Side-chain substitutions in a minibinder against threonylcarbamoyl-AMP synthase

The target was threonylcarbamoyl-AMP synthase from Methylophaga, possibly a single domain of it: MTNTWRLREAVKTLNAGGVIGYPTEAVFGVGCDPWDEEALLRLLELKQRPWHKGLILIASDFNQLQDFIKPVDAKVLAELNKTWPGPVTWLLPVREEVPMLLTGLHDTIAVRVTAHPQTRALCEAFGGAIVSTSANLNGLRPAMNVHQVRWQLPELDYVLAGSLGGAKKPSQIRDAQTGEILR

The starting design was a 73-residue minibinder: HISKENSKEIKIIEKIIEILMKIVKKIKEIIKELVAPKTPEGKKEAFRLLMIVDDLKKAMRELYKRLEELKAQ

Backbone model:
Amino acid sequence: MTNTWRLREAVKTLNAGGVIGYPTEAVFGVGCDPWDEEALLRLLELKQRPWHKGLILIASDFNQLQDFIKPVDAKVLAELNKTWPGPVTWLLPVREEVPMLLTGLHDTIAVRVTAHPQTRALCEAFGGAIVSTSANLNGLRPAMNVHQVRWQLPELDYVLAGSLGGAKKPSQIRDAQTGEILR
Amino acid sequence: HISKENSKEIKIIEKIIEILMKIVKKIKEIIKELVAPKTPEGKKEAFRLLMIVDDLKKAMRELYKRLEELKAQ
């Protein structure tokens, strides 16, 4: 419904194929439209991130993830809902038409339904999931505020100002098929 | 009610998607083999193949859109 001017600028930037910085639970993230392959390439180049590692998708609700993941049964969905919205990233089976730039060398896609209010509003205003990776150059600590984001990643097309969600740790990663907690 | 003409086109498109999925699977296996030695040459060639994979995946998405259109007619 109502968007702030900053959210509208972020959404305009995403729709134009831009790469944005935005706050998440623990650190600032960098993201783009997950269906825009040129934006995916620019994001990887800006971050100096190896393509084989894959990227995380962040969403405001599970419905925004359904075009990326294969259908999940009710038991898996119940497990997801115990952790979401929240700081848990799940590895789920990926649909065949999803860009390999998103998954890297993995056969799963990493996804999270965030509890962070501003980031949820961003996903809602954009109308879909957004790529999420930490806002840092390889080897540096992730940015914790807008100044650090602009300093490390000066070529971002927009930086959405806001507060972090107060988490002390990066999100936990769980594999939905094995149940394994990877971090 | 799907027309006879739409039903024939739907079957052709579904077969094309199946073939694309098989090609993508084979290319992904080659990518994994190219990156396993961890050489710069293998990684560069694997990335070229990844871009081909993503072009094929884009074609799959366009074919899925066409299927939805035909099923809605």

The site centered on a target loop running from Glu96 through Glu97, Val98 and Pro99 into helical Met100 and Leu101. Trp35, Glu37, Leu41, Trp51 and Asp107 lay around it, making the surface partly hydrophobic and partly acidic. The binder's second helix supplied most contacts, with help from its first. All structures and binding outcomes here were computed, and none was measured. Each mutant was compared with the working design, the best obtained up to that point.

The first mutant was K32P+A46V+R61D. Binder Lys32 had formed a salt bridge with target Asp107, and Ala46 had touched Trp51. Arg61 had lain against Trp35 and Glu97, paired with Glu37 and hydrogen-bonded to the Glu97 backbone. The combination was predicted to weaken binding greatly, and no reliable bound structure emerged. Proline may have disrupted the first helix, or aspartate been repelled by the glutamates, but the effects could not be separated.

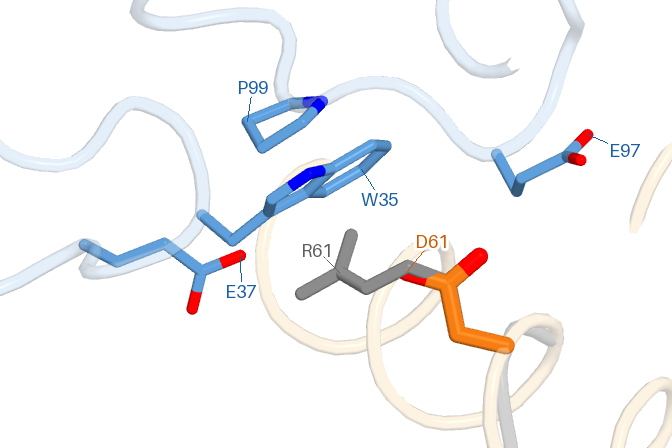
R61D, with the mutant laid onto the earlier design's pose, near Trp35, Glu37 and Glu97 (old side chain gray, new one orange, target residues blue). Dashes in these pictures mark polar contacts in a single prediction; the text follows the consensus of the predictions, so the two can differ.

K57W replaced a binder lysine that hydrogen-bonded to the backbone of target Glu96 and Val98 while resting against Glu97 and Pro99. Predicted binding weakened sharply, leaving the binder's placement uncertain. A rigid indole probably could not imitate a slender chain delivering an amino group to backbone carbonyls.

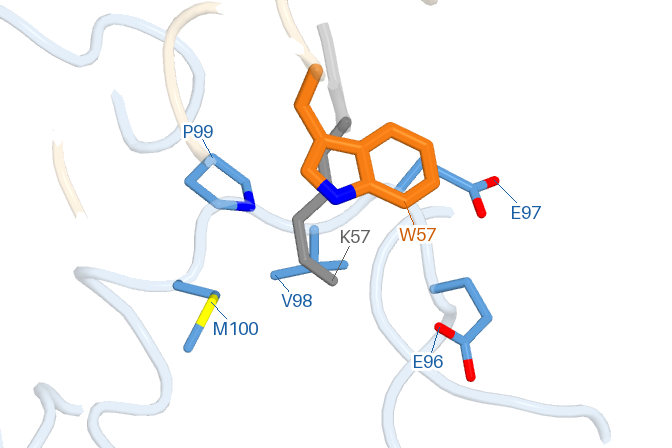
K57W beside the target segment from Glu96 to Met100.

E68R reversed the charge of a second-helix residue that had no persistent contact with the target. It was predicted to strengthen binding and entered the working design. Arg68 made no persistent contact either, so direct interactions did not explain the gain, although a more positive binder might suit this acidic site.

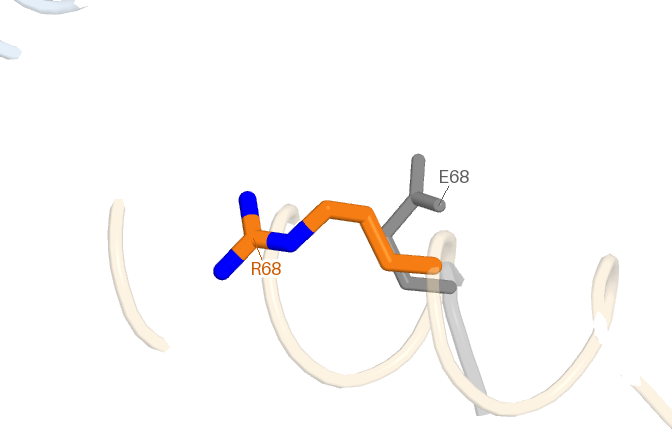
E68R, with no target residue close enough to be drawn.

Next came I31W+D54A+R61N. Binder Ile31 had touched target Met100, and Arg61 had engaged Trp35, Glu37 and Glu97. Asp54, though close to the like-charged Glu37, had contacted Pro99 and Met100 and hydrogen-bonded to the backbone of Met100 and Leu101. A large weakening of binding was predicted, with no dependable model of the complex. Added bulk and lost polar contacts were both plausible causes.

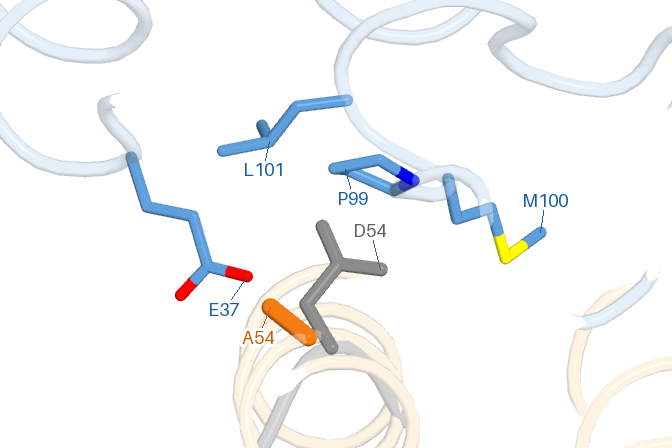
D54A, with the mutant laid onto the earlier design's pose, near target Glu37, Pro99, Met100 and Leu101.

D54F exchanged that hydrogen-bonding aspartate for an aromatic ring. Predicted binding was essentially unchanged, and Asp54 stayed. Phe54 lay against target Glu37, Leu41 and Leu101, while the binder's first helix gained contacts with Leu105 and His106 and lost others with Trp51, Met100 and Asp107. Hydrophobic contact and relief of repulsion may have offset the missing hydrogen bonds.

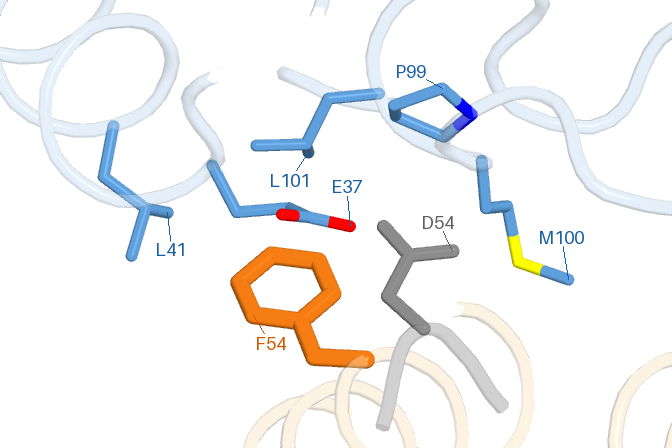
D54F among target Glu37, Leu41, Pro99, Met100 and Leu101.

In I31F+F47D+K58H, the original binder residues had touched target Met100 (Ile31), Leu41 and Trp51 (Phe47) and, only marginally, Glu37 (Lys58). This mutant was predicted to weaken binding severely and could not be placed reliably. A carboxylate facing a hydrophobic patch was a likely liability, though the other substitutions may have contributed.

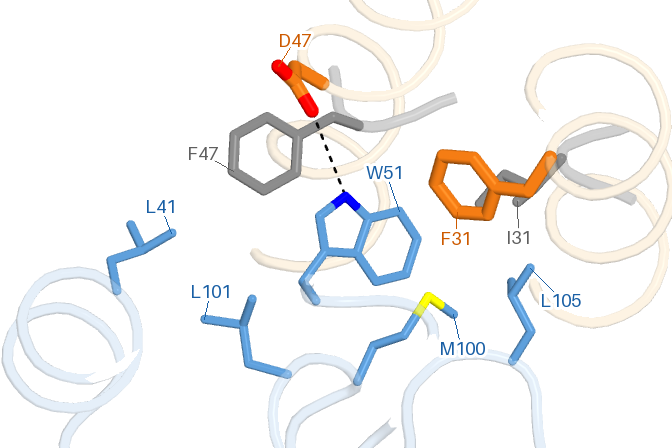
I31F and F47D near target Leu41, Trp51, Met100 and Leu101.

F47Y added a hydroxyl to the binder ring that met target Leu41 and Trp51. The prediction showed no real change in binding, and Phe47 was retained. Tyrosine kept both partners, presumably because the ring was preserved, although binder Val35 lost touch with Trp51.

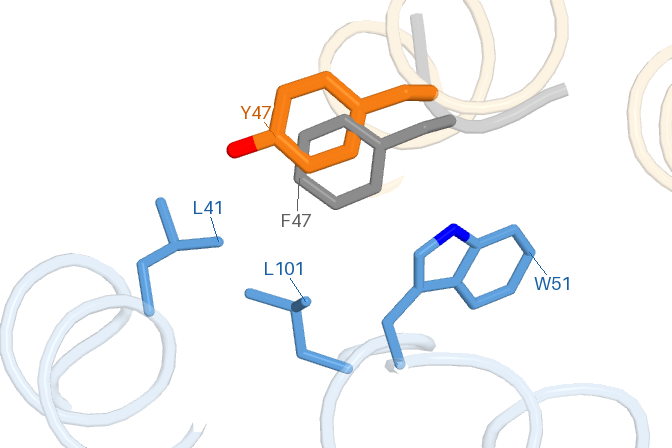
F47Y beside target Leu41, Trp51 and Leu101.

R61Y removed the binder arginine that paired with target Glu37 and lay along Trp35 and Glu97. Binding was predicted to remain about the same, so the substitution was not adopted. Tyr61 still covered Trp35 and Glu97, without the salt bridge or backbone hydrogen bond. A large side chain could apparently serve here without a charge.

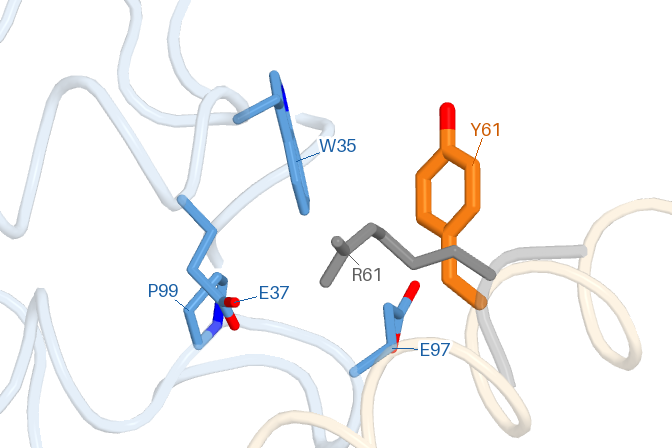
R61Y near target Trp35, Glu37 and Glu97.

K57R kept the positive charge of the binder lysine that bonded to the backbone of target Glu96 and Val98 and lay against Glu97, Val98 and Pro99. It was predicted to weaken binding greatly. Arg57 preserved the hydrogen bonds but lost the close fit against Val98 and Pro99, and binder Lys32 lost its bridge to Asp107. Together with K57W, this suggested that the loop required the narrow shape of lysine.

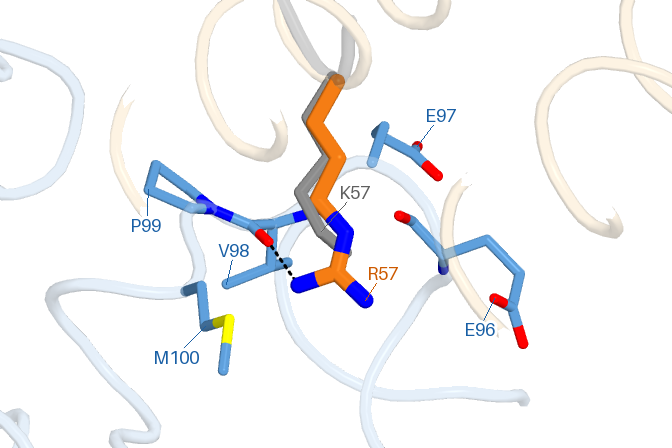
K57R beside the target segment from Glu96 to Met100.

R61N, now made alone, shortened the binder side chain that reached target Trp35, Glu37 and Glu97. The result was a steep fall in predicted binding. Asn61 touched only Glu97. Since tyrosine had also given up the salt bridge and had been tolerated, losing Trp35 was the likelier cause. This substitution might also have sufficed to undermine I31W+D54A+R61N.

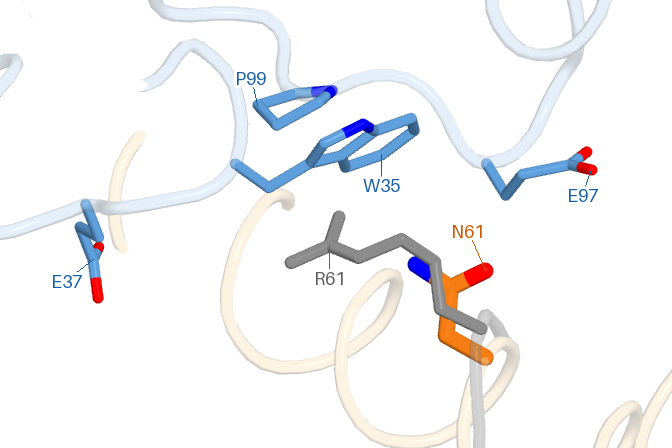
R61N near target Trp35, Glu37 and Glu97.

M51L altered a binder methionine in contact with target Leu41. It made little difference to predicted binding, and Met51 remained. Leucine met the same partner, suggesting that either medium-sized hydrophobic side chain was adequate.

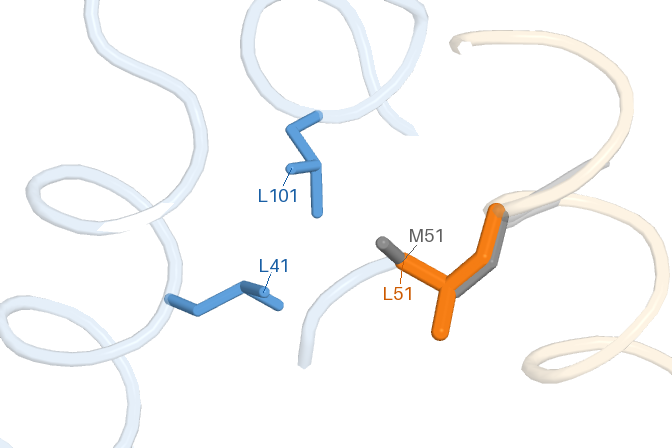
M51L near target Leu41 and Leu101.

D54E+D55S+Y64I changed both binder aspartates near target Glu37, including the one bonded to the backbone of Met100 and Leu101, along with a tyrosine resting on Glu97. The mutant was predicted to strengthen binding and became the working design. Glu54 kept the backbone bonds and added side-chain contact with Glu37 and Leu101, though its charge remained near Glu37. Ser55 made no lasting contact, and Ile64 still met Glu97. Elsewhere, binder Lys57 reached Met100 and Arg68 paired with Asp67, while Val35 and Phe47 left Trp51. A closer fit at position 54 and less repulsion at 55 may have helped, but no substitution could be credited individually.

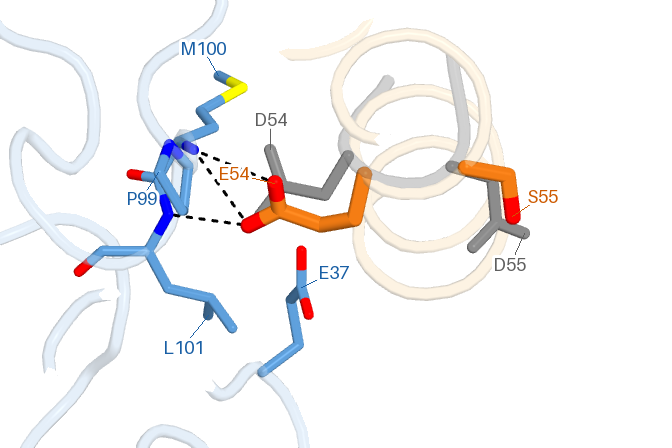
D54E and D55S near target Glu37, Pro99, Met100 and Leu101.

K58R replaced a binder lysine that by then had no persistent target partner. Predicted binding held level, and the lysine was kept. Arg58 formed a salt bridge with target Glu37, while binder Glu54 lost its side-chain contact with that residue. The new pair may have done little more than repay the cost of shedding water.

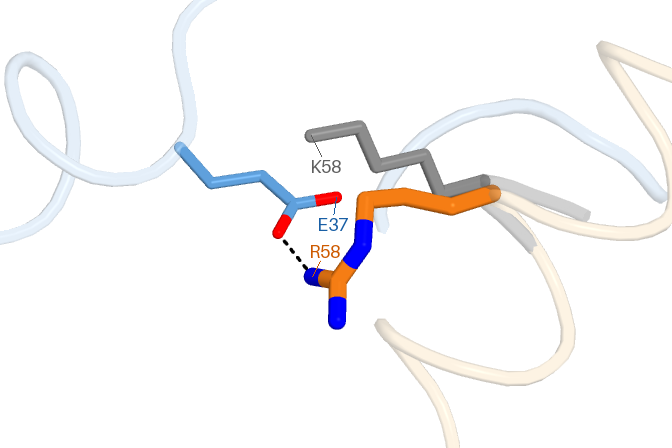
K58R beside target Glu37.

I64V trimmed the binder isoleucine that touched target Glu97. No appreciable change in binding was predicted, and Ile64 stayed. Valine still reached Glu97, so the extra carbon seemed to matter little.

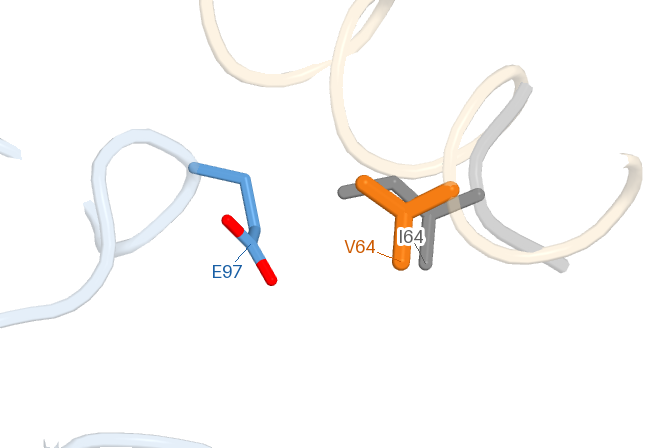
I64V beside target Glu97.

K25R changed a first-helix lysine with no regular target contact. Binding was predicted to be much as before, and the substitution was not carried forward. Arg25 formed a salt bridge with target Glu96, but such pairs often contribute little when exposed to solvent.

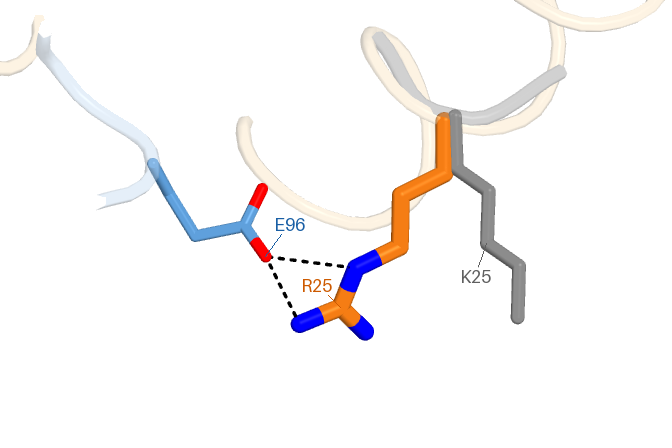
K25R beside target Glu96.

The best design overall carried D54E+D55S+Y64I+E68R. It had a confidently modelled interface and was predicted to bind more strongly than the starting design.

Its sequence was: HISKENSKEIKIIEKIIEILMKIVKKIKEIIKELVAPKTPEGKKEAFRLLMIVESLKKAMRELIKRLRELKAQ

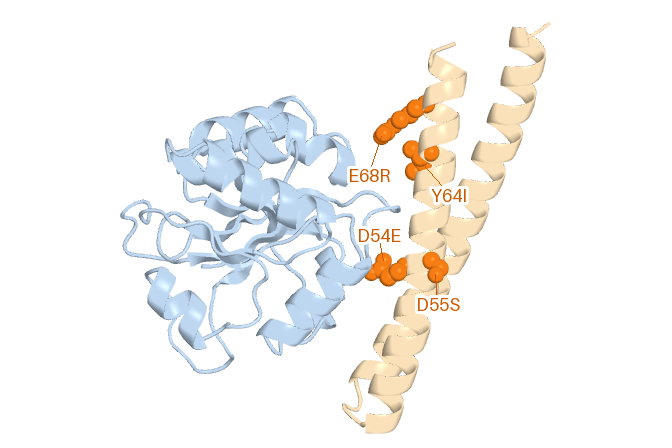
The final complex, with the target pale blue, the binder pale orange and side chains that differ from the start as orange spheres.

The predictions favored a binder fitted closely to the target segment from Glu96 to Leu101. Binder position 57 needed lysine, bonded to the loop backbone, and position 61 needed a large side chain, arginine or tyrosine, that reached Trp35. Position 54 accepted either a carboxylate bonded to the backbone of Met100 and Leu101 or a phenyl ring against the neighboring leucines. Around these, binder Ile31, Leu50 and Val53 covered Met100, while an aromatic residue at 47 and methionine or leucine at 51 met Leu41. Arginine was favored over glutamate at 68, and the best design combined Glu54 with a neutral residue at 55 and a branched one at 64.

The clearest things to avoid were a bulkier residue at 57 and a short one at 61. Proline in the first helix, an aromatic residue at 31 and an acid at 47 were suspect, but appeared only alongside other substitutions. Additional salt bridges from positions 25 and 58 brought no predicted benefit.